# Side-chain changes in an antibody against a SiaC family protein

The target was a SiaC family regulatory phosphoprotein domain-containing protein from Magnetospira sp., and the binder was an antibody Fv.

Target sequence: MDHRSGEQDAMDPLRIAATKNTPEVTFDFAANRFALCGKSYPEDARSFYDPLLEKLHRHFEPSNSGDVVFDIDLTVFDSSTTRVLADLFEVLDVAGARGMTVALHWACGKGDEDLKEKGVTLAEEMTFANFTLRRKEDSAPQDGA

Starting antibody: VH: QVQLQESGPGLVAPSQSLSITCTVSGFSLSSNSVNWVRQPPGKGLEWLGMILSDGSTSYNSALKSRLSISKDNSKSQVFLKMNSLHTDDTARYYCARLGFIGMNYWGQGTTVTVSS VL: DIVLTQSPASLSASVGETVTITCRASGNIRLVLAWYQQKQGKSPQLLVYYASYLADGVPSRFSGSGSGTQYSLKINSLQPDDFGSYYCQHFRKNTITFGGGTKLEIK

Predicted complex (target, then binder):
Amino acid sequence: MDHRSGEQDAMDPLRIAATKNTPEVTFDFAANRFALCGKSYPEDARSFYDPLLEKLHRHFEPSNSGDVVFDIDLTVFDSSTTRVLADLFEVLDVAGARGMTVALHWACGKGDEDLKEKGVTLAEEMTFANFTLRRKEDSAPQDGA
Amino acid sequence: QVQLQESGPGLVAPSQSLSITCTVSGFSLSSNSVNWVRQPPGKGLEWLGMILSDGSTSYNSALKSRLSISKDNSKSQVFLKMNSLHTDDTARYYCARLGFIGMNYWGQGTTVTVSS
Amino acid sequence: DIVLTQSPASLSASVGETVTITCRASGNIRLVLAWYQQKQGKSPQLLVYYASYLADGVPSRFSGSGSGTQYSLKINSLQPDDFGSYYCQHFRKNTITFGGGTKLEIK
């Protein structure tokens, strides 16, 4: 049976350290846990994000029936990142439509209504994946430091 | 290795029903969807419908009243039934797996001719 | 229902030329669009998925682009093996539609 293909069942974990302009990426394919954290103002959003989307496409292609958790904790991001996030939301919704249980968490600080509305707008047409706001309750204070 | 193979009647008379079986291997019907697509001679591809992993179905709205898709997970078989055949239903009928990235695996198709 | 309109319906080109085929959607399909090649007497084969990603084994002379309702398939430096029919398809949610097709004939 195809399910016994050793380590070929999942890609190695992917970790990319945050930079001034790009978020930290933590993709654990074996656990189906994925995270973006930080700021996103990449000089070329497609160069940064397309390889990540392609890895997700390959990971989801075998039509796994597992549970997926995707955490998005972006404190500031530009319009090019917004377009990529819309693509990502559609990728996650397709995964849900194909039978996976998909939890998409959108982190925003208490009282940050602008960030909240951006997430809600991105998820407006989401049907199969489960979008949830995650308020950062007693997280570090929101200062420019 | 993913494979799909269609088996159908070849020749069918107008007003009768069409039944085609898609036998799959290399993947599970309990975690994958299968689609039916037809192609009349010299014409384009027409999606007929699909059956999802959970057994729910979706159909081309123009043909919905005449179509029924079902499956047997334990036999790895998907079934297409089309009622009230007309000569315009003459086509090559394909089954295809709809994966995350699209229809990446197709059967070779089976030709059905509707003729008196 | 989303309708996909391909143009041109038919196209003749010489080996070595570059051609572009377009697919216009009647509504926003959010990049959930694939392109297929079908050679005479064969089953369709996936070329491009999510508008711009090449399927495994597809030569880099093929490329897809677009967003919203406007999508294109470009074939650089046509080879004899590229003739046949090309179809766009959306597969967003549970609704599937193929474009009408583009027949590519080699001069």
């Amino acid at each position: 049976m195809d399910h016994r293909s050793g380590e070929q069942d999942a890609m190695d974990p992917l970790r990319i350290a945050a930079t001034k302009n790009t978020p930290e990426v933590t993709f654990d394919f074996a656990a189906n846990r994925f995270a973006l954290c930080g700021k996103s103002y990449p000089e070329d959003a497609r160069s940064f994000y397309d390889p990540l989307l392609e890895k997700l496409h390959r990971h989801f292609e075998p039509s796994n029936s597992g549970d997926v958790v995707f955490d998005i904790d972006l404190t500031v991001f530009d319009s090019s990142t917004t377009r990529v996030l819309a693509d990502l939301f559609e990728v996650l919704d397709v995964a849900g439509a194909r039978g996976m249980t998909v939890a998409l968490h959108w982190a925003c600080g208490k009282g940050d209504e602008d960030l909240k509305e951006k997430g809600v707008t991105l998820a407006e047409e989401m049907t199969f994946a489960n979008f949830t706001l995650r308020r950062k309750e007693d997280s570090a204070p929101q200062d420019g430091a | 290795q993913v494979q799909l193979q269609e088996s159908g009647p070849g020749l069918v008379a107008p007003s009768q029903s069409l039944s085609i079986t898609c036998t799959v291997s290399g993947f599970s019907l309990s975690s994958n969807s299968v689609n039916w697509v037809r192609q009349p001679p010299g014409k384009g591809l027409e999606w007929l419908g699909m059956i999802l992993s959970d057994g729910s179905t979706s159909y081309n709205s123009a043909l919905k009243s005449r179509l029924s898709i079902s499956k047997d997970n334990s036999k790895s078989q998907v079934f297409l039934k089309m009622n009230s055949l007309h000569t315009d239903d003459t086509a090559r009928y394909y089954c295809a797996r709809l994966g995350f990235i699209g229809m990446n695996y197709w059967g070779q198709g089976t030709t059905v001719t509707v003729s008196s | 229902d989303i309708v996909l309109t391909q143009s041109p319906a038919s196209l003749s080109a010489s080996v070595g030329e570059t051609v572009t085929i377009t697919c216009r959607a009647s509504g926003n399909i959010r990049l959930v669009l694939a392109w297929y090649q079908q050679k005479q007497g064969k089953s369709p084969q996936l070329l491009v998925y999510y508008a711009s990603y090449l399927a495994d084994g597809v030569p880099s002379r093929f490329s897809g682009s677009g967003s919203g309702t406007q999508y294109s398939l470009k074939i650089n430096s046509l080879q004899p093996d590229d003739f046949g029919s090309y179809y766009c398809q959306h597969f967003r949610k549970n609704t599937i539609t193929f474009g009408g097709g583009t027949k590519l004939e080699i001069k």

The site spanned the helices bearing His57 and Val94, plus neighboring loops. Antibody residues are marked VH or VL and numbered sequentially along each chain; unmarked residues are the target's. All structures and outcomes here were computed predictions, untested by experiment.

## Candidate 1

VH G26N changed a CDR-H1 glycine with no steady target contact, and VL Y49S replaced a framework tyrosine resting on His57. Built from the starting antibody, this was the stronger predicted binder and became the parent sequence.

VL Ser49 hydrogen-bonded to His57, while VH Asn26 made no lasting contact. VH Phe100 gained contacts with Arg98, though two salt bridges disappeared elsewhere. The gain may have reflected this rearrangement as much as either new side chain.

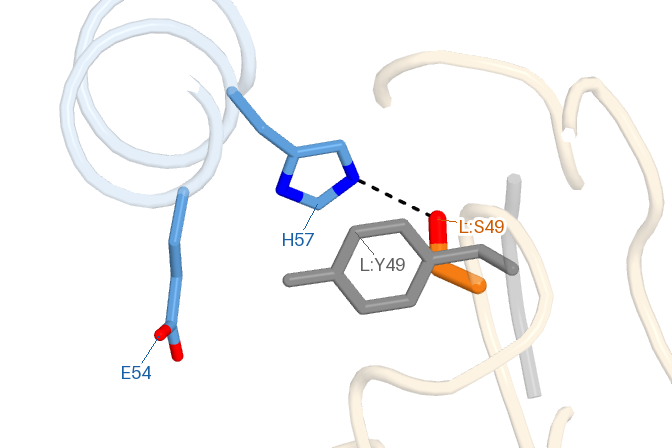
VL Y49S beside Glu54 and His57, with the old side chain gray, the new one orange and target residues blue. Each close-up shows one of several predicted models, with close polar atoms joined by dashes; a bond that most other predictions lack is treated as absent in the text.

## Candidate 2

VH S31R, L52V and S53D changed residues near Asn64, Ala97 and Arg98. VH F100D replaced the CDR-H3 ring nestled among His57, Phe60, Glu61, Val91, Val94 and Arg98. The variant was expected to bind far more weakly than the parent sequence.

No reliable pose emerged. Burying a carboxylate in that largely nonpolar pocket was a plausible cause, though not an isolated one.

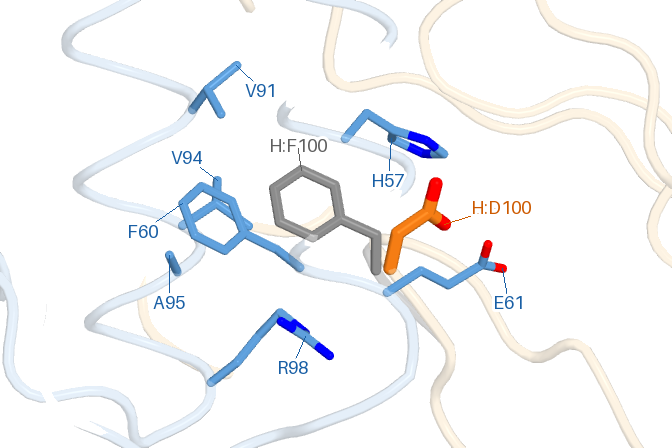
VH F100D, overlaid on the earlier pose, among His57, Phe60, Glu61, Val91 and Val94.

## Candidate 3

VH I101Y enlarged a residue grazing Val94. VL Y53I replaced a CDR-L2 ring that lay against Glu54 and His57 and hydrogen-bonded to the Glu54 backbone. Predicted binding dropped sharply.

The complex could not be modelled with confidence. Isoleucine may have covered the helix poorly, or the new tyrosine may have crowded the interface.

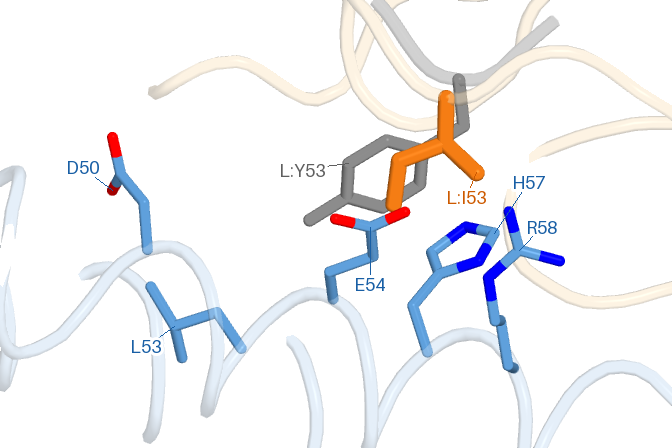
VL Y53I near Asp50, Leu53, Glu54 and His57.

## Candidate 4

VH S33N, G99I and F100M changed, respectively, a hydrogen-bond partner of Asn64, a glycine bonded through its backbone to Arg98, and the pocket ring. VL N94G removed a side chain touching Phe128. This was a much weaker predicted binder than the parent sequence.

Its placement was uncertain. Methionine lacks a flat ring, and isoleucine restricts the backbone far more than glycine, so either could have unsettled CDR-H3.

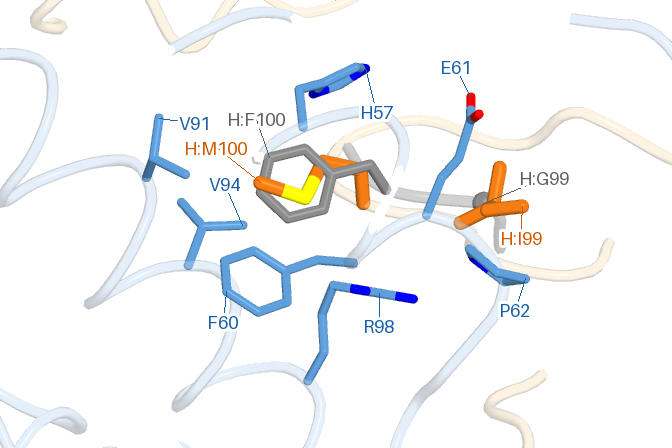
VH F100M and G99I near His57, Phe60, Val94 and Arg98.

## Candidate 5

VH S53H and VL L31R replaced residues that only brushed Asn64 and Asp87, respectively. The variant was expected to bind better than the parent sequence, and both changes were kept.

VH His53 packed against Asn64 and hydrogen-bonded to its backbone. VL Arg31 formed salt bridges with Asp50 and Asp87, and VL Arg92 gained one with Glu125. Turning marginal contacts into polar ones probably outweighed repulsion between VL Arg31 and nearby Arg46.

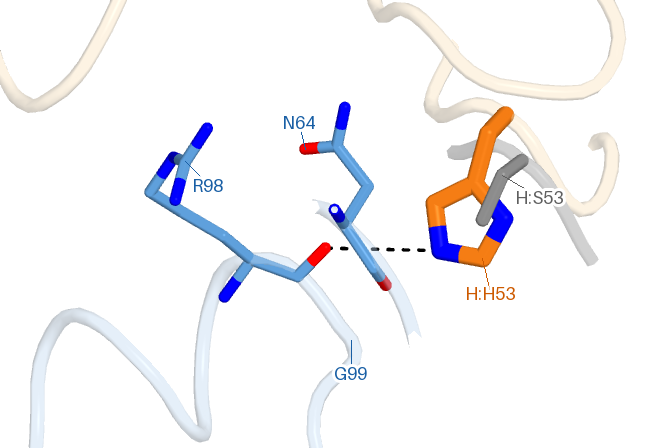
VH S53H beside Asn64, Arg98 and Gly99.

## Candidate 6

VH S31D changed a serine grazing Asn64, and VH F100K replaced the pocket ring. VL R31V and R92L removed arginines paired with Asp50, Asp87 and Glu125. The computed effect was a large loss of binding.

No dependable pose was found. Stripping positive charges from opposite acidic residues and putting lysine in the pocket were both likely costs.

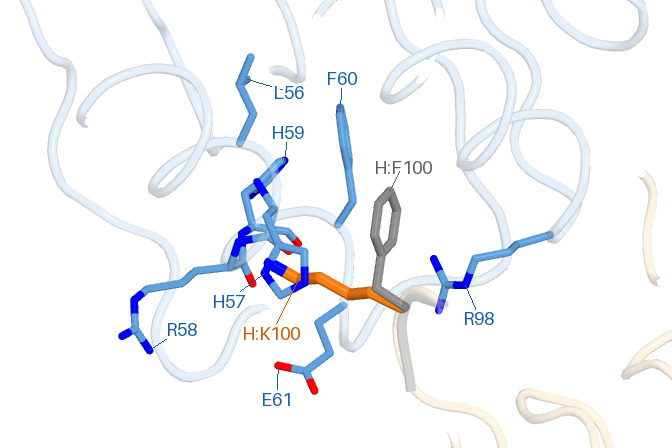
VH F100K, overlaid on the earlier pose, near His57, Phe60, Glu61 and Arg98.

## Candidate 7

VL V32A shortened a residue touching Glu90 and Val94, and VL F91M replaced a CDR-L3 ring against Val94 and Ala97. The result was a far weaker predicted binder than the parent sequence.

VL Ala32 scarcely reached Glu90, and VL Met91 held no steady contact. Both had let go of Val94, suggesting that covering this nonpolar patch mattered.

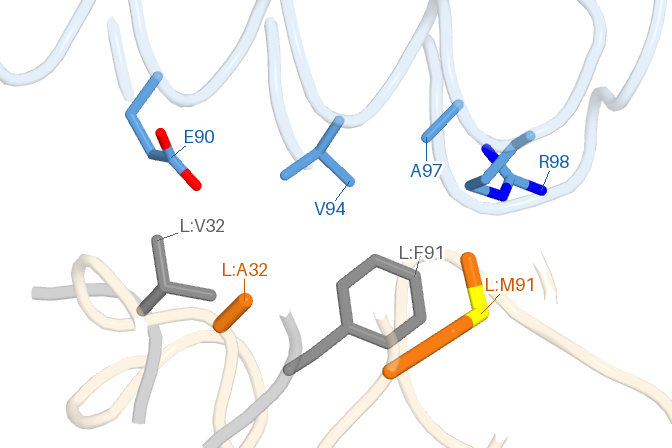
VL F91M and V32A facing Glu90, Val94, Ala97 and Arg98.

## Candidate 8

VH S33E changed a serine skimming Asn64. VH F100K, VL Y50P and VL F91T replaced three rings, which sat in the pocket, on Val91, and on Val94 and Ala97, respectively. Binding was expected to fall far short of the parent sequence.

The antibody had no convincing placement, perhaps because so much aromatic packing was removed at once.

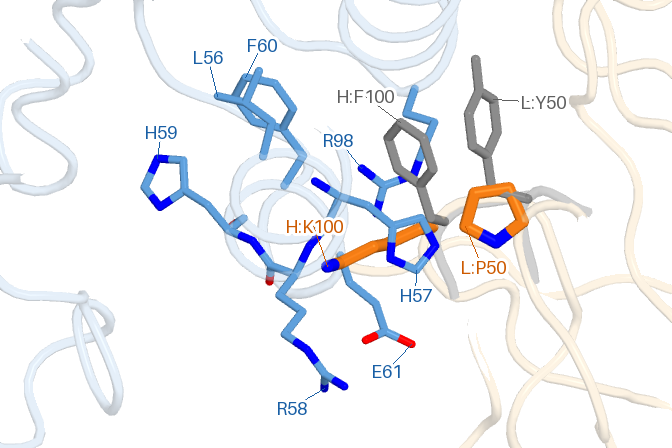
VH F100K and VL Y50P, overlaid on the earlier pose, with His57, Phe60, Glu61 and Arg98.

## Candidate 9

VH N32Y and S33G changed two residues barely reaching Asn64. VL S49Y restored tyrosine where serine had hydrogen-bonded to His57, and VL Y53F removed the hydroxyl from the ring on Glu54 and His57. Predicted binding increased, making this the parent sequence.

The pose shifted. VH Tyr32 lay on Glu61 and Pro62, while VH Gly33 made no steady contact. VL Tyr49 packed on His57 and hydrogen-bonded to Arg58, and VL Phe53 covered Asp50, Leu53 and Glu54. Broader aromatic coverage probably helped. Since both directions of the VL 49 swap accompanied gains, neither residue was clearly superior.

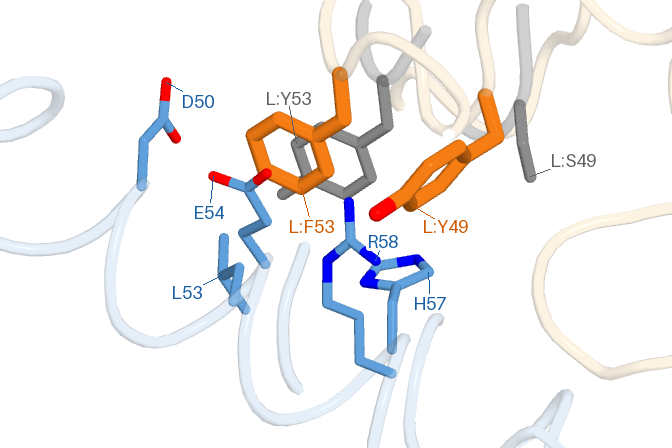
VL Y53F and S49Y along Asp50, Leu53, Glu54, His57 and Arg58.

## Candidate 10

VH Y32I and VL Y49R replaced the rings on Glu61 and Pro62 and on His57 and Arg58. VH H53D and G99D changed two residues hydrogen-bonded to Arg98. This was a far weaker predicted binder than the parent sequence.

No trustworthy pose resulted. Lost ring packing, or repulsion between VL Arg49 and Arg58, might have contributed.

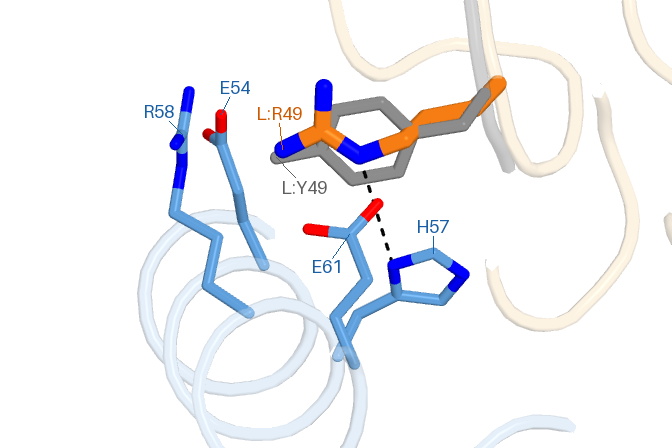
VL Y49R near Glu54, His57, Arg58 and Glu61.

## Candidate 11

VH S28Y changed a serine grazing Met1, and VL R30I replaced a CDR-L1 arginine against Glu90. The variant was expected to bind less well than the parent sequence.

VH Tyr28 only brushed Glu7, and VL Ile30 still touched Glu90. The contacts explained little, although losing a positive charge beside glutamate could have hurt.

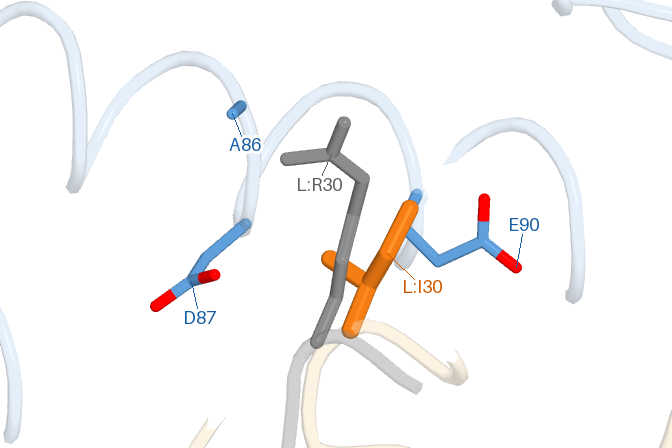
VL R30I beside Ala86, Asp87 and Glu90.

## Candidate 12

VH F100H exchanged the ring contacting His57, Phe60, Glu61, Val91, Val94 and Ala95. VH N104S shortened a hydrogen-bond partner of Glu61. Computed binding rose, and both changes were carried forward.

VH His100 kept most of the pocket contacts, while VH Ser104 had no steady partner. In a shifted pose, VL Arg30 formed salt bridges with Glu90 and Glu125, and VL Arg31 traded Asp50 for Asp87. VH Arg97 lost its bridge to Glu61. Histidine apparently preserved the flat shape the pocket suited, but neither change could be credited alone.

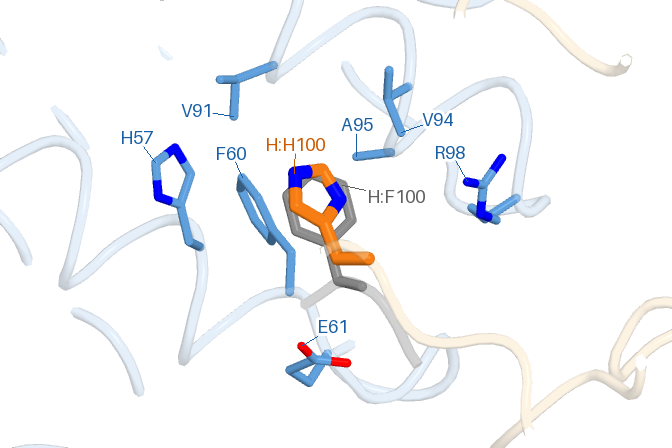
VH F100H among His57, Phe60, Glu61, Val91, Val94 and Ala95.

## Candidate 13

VH L98F changed a leucine on Arg98, and VL R30P removed the arginine bridging Glu90 and Glu125. VL Y49M and F53W replaced rings along the helix from Asp50 to His57. This was a much weaker predicted binder than the parent sequence.

VH Phe98 and VL Met49 kept their predecessors' partners, but VL Pro30 merely touched Glu90, and VL Trp53 lost Asp50 and Glu54. VL Lys93 also lost its bridge to Asp93. Weakened charge pairing was a likely contributor.

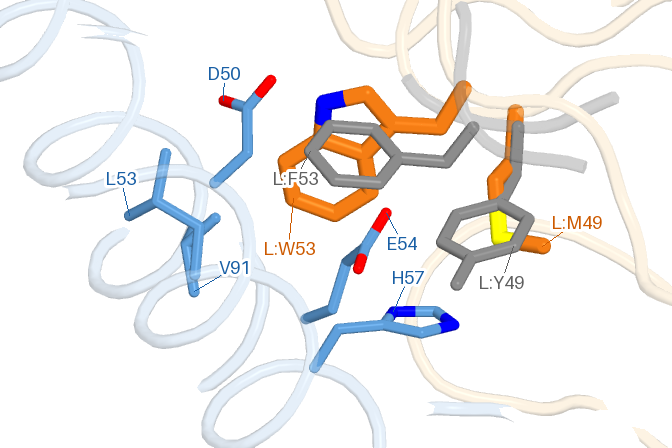
VL F53W and Y49M near Asp50, Leu53, Glu54 and His57.

## Candidate 14

VH H53N replaced a CDR-H2 ring that touched Ser63 and Gly99 and hydrogen-bonded to the Arg98 backbone. VL R31T removed the arginine paired with Asp87. Binding was expected to fall well below that of the parent sequence.

VH Asn53 engaged only Ser63, and VL Thr31 hardly reached Asp87. Salt bridges from VL to Glu90 and Asp93 also disappeared. Both replacements were probably too short, consistent with candidate 5.

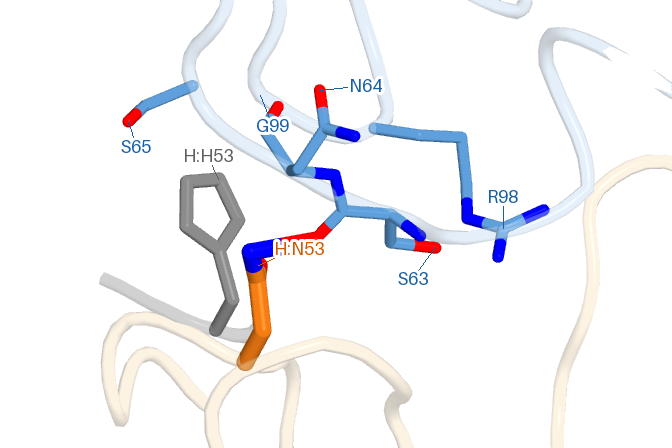
VH H53N near Ser63, Asn64, Arg98 and Gly99.

## Candidate 15

VL R31W replaced the same arginine, and VL F53L replaced the ring covering Asp50, Leu53, Glu54 and His57. The predicted result was a large decrease in binding.

The pose was unresolved. Tryptophan could not form the salt bridge, and leucine presumably covered less of the helix.

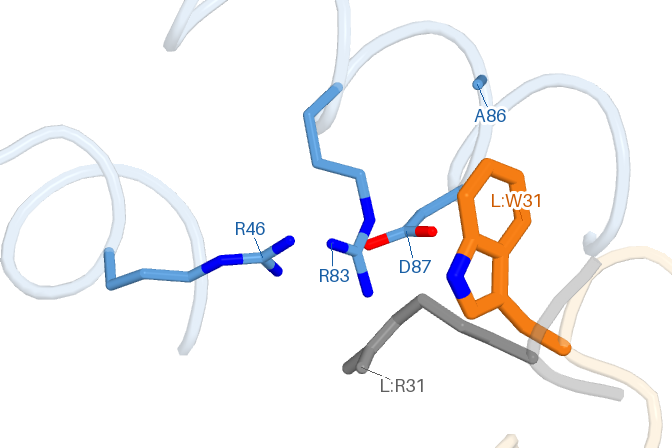
VL R31W near Arg46, Arg83, Ala86 and Asp87.

## What the predictions favored

Candidate 12 was the best overall, with a confidently modelled interface and far stronger predicted binding than the start. It carried VH G26N, N32Y, S33G, S53H, F100H and N104S, plus VL L31R and Y53F.

Final antibody: VH: QVQLQESGPGLVAPSQSLSITCTVSNFSLSSYGVNWVRQPPGKGLEWLGMILHDGSTSYNSALKSRLSISKDNSKSQVFLKMNSLHTDDTARYYCARLGHIGMSYWGQGTTVTVSS VL: DIVLTQSPASLSASVGETVTITCRASGNIRRVLAWYQQKQGKSPQLLVYYASFLADGVPSRFSGSGSGTQYSLKINSLQPDDFGSYYCQHFRKNTITFGGGTKLEIK

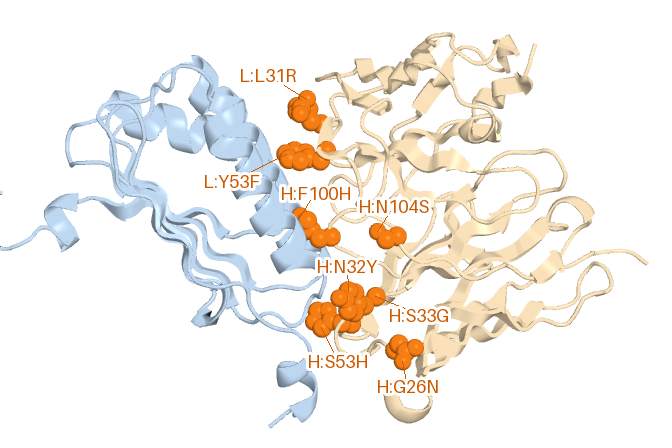
The final complex, with the target pale blue, the antibody pale orange and side chains differing from the start as orange spheres.

Changes always came in groups, so preferences at single positions remained inferences. The predictions favored a flat, uncharged ring, histidine or phenylalanine, at VH 100 in the pocket of His57, Phe60, Val91, Val94 and Ala95. Around it they favored VL Tyr50 and Phe53 along the His57 helix, VL Phe91 on Val94 with VL Val32 alongside, and VH Tyr32 and His53 against the loop at Pro62 and Ser63. VL 49 accepted tyrosine or serine.

The acidic surface of Asp87, Glu90, Asp93 and Glu125 suited long, positive side chains at VL 30, 31, 92 and 93. The predictions argued against removing those charges, putting aspartate or lysine in the pocket, replacing VH Gly99, or trading interface rings for aliphatic side chains.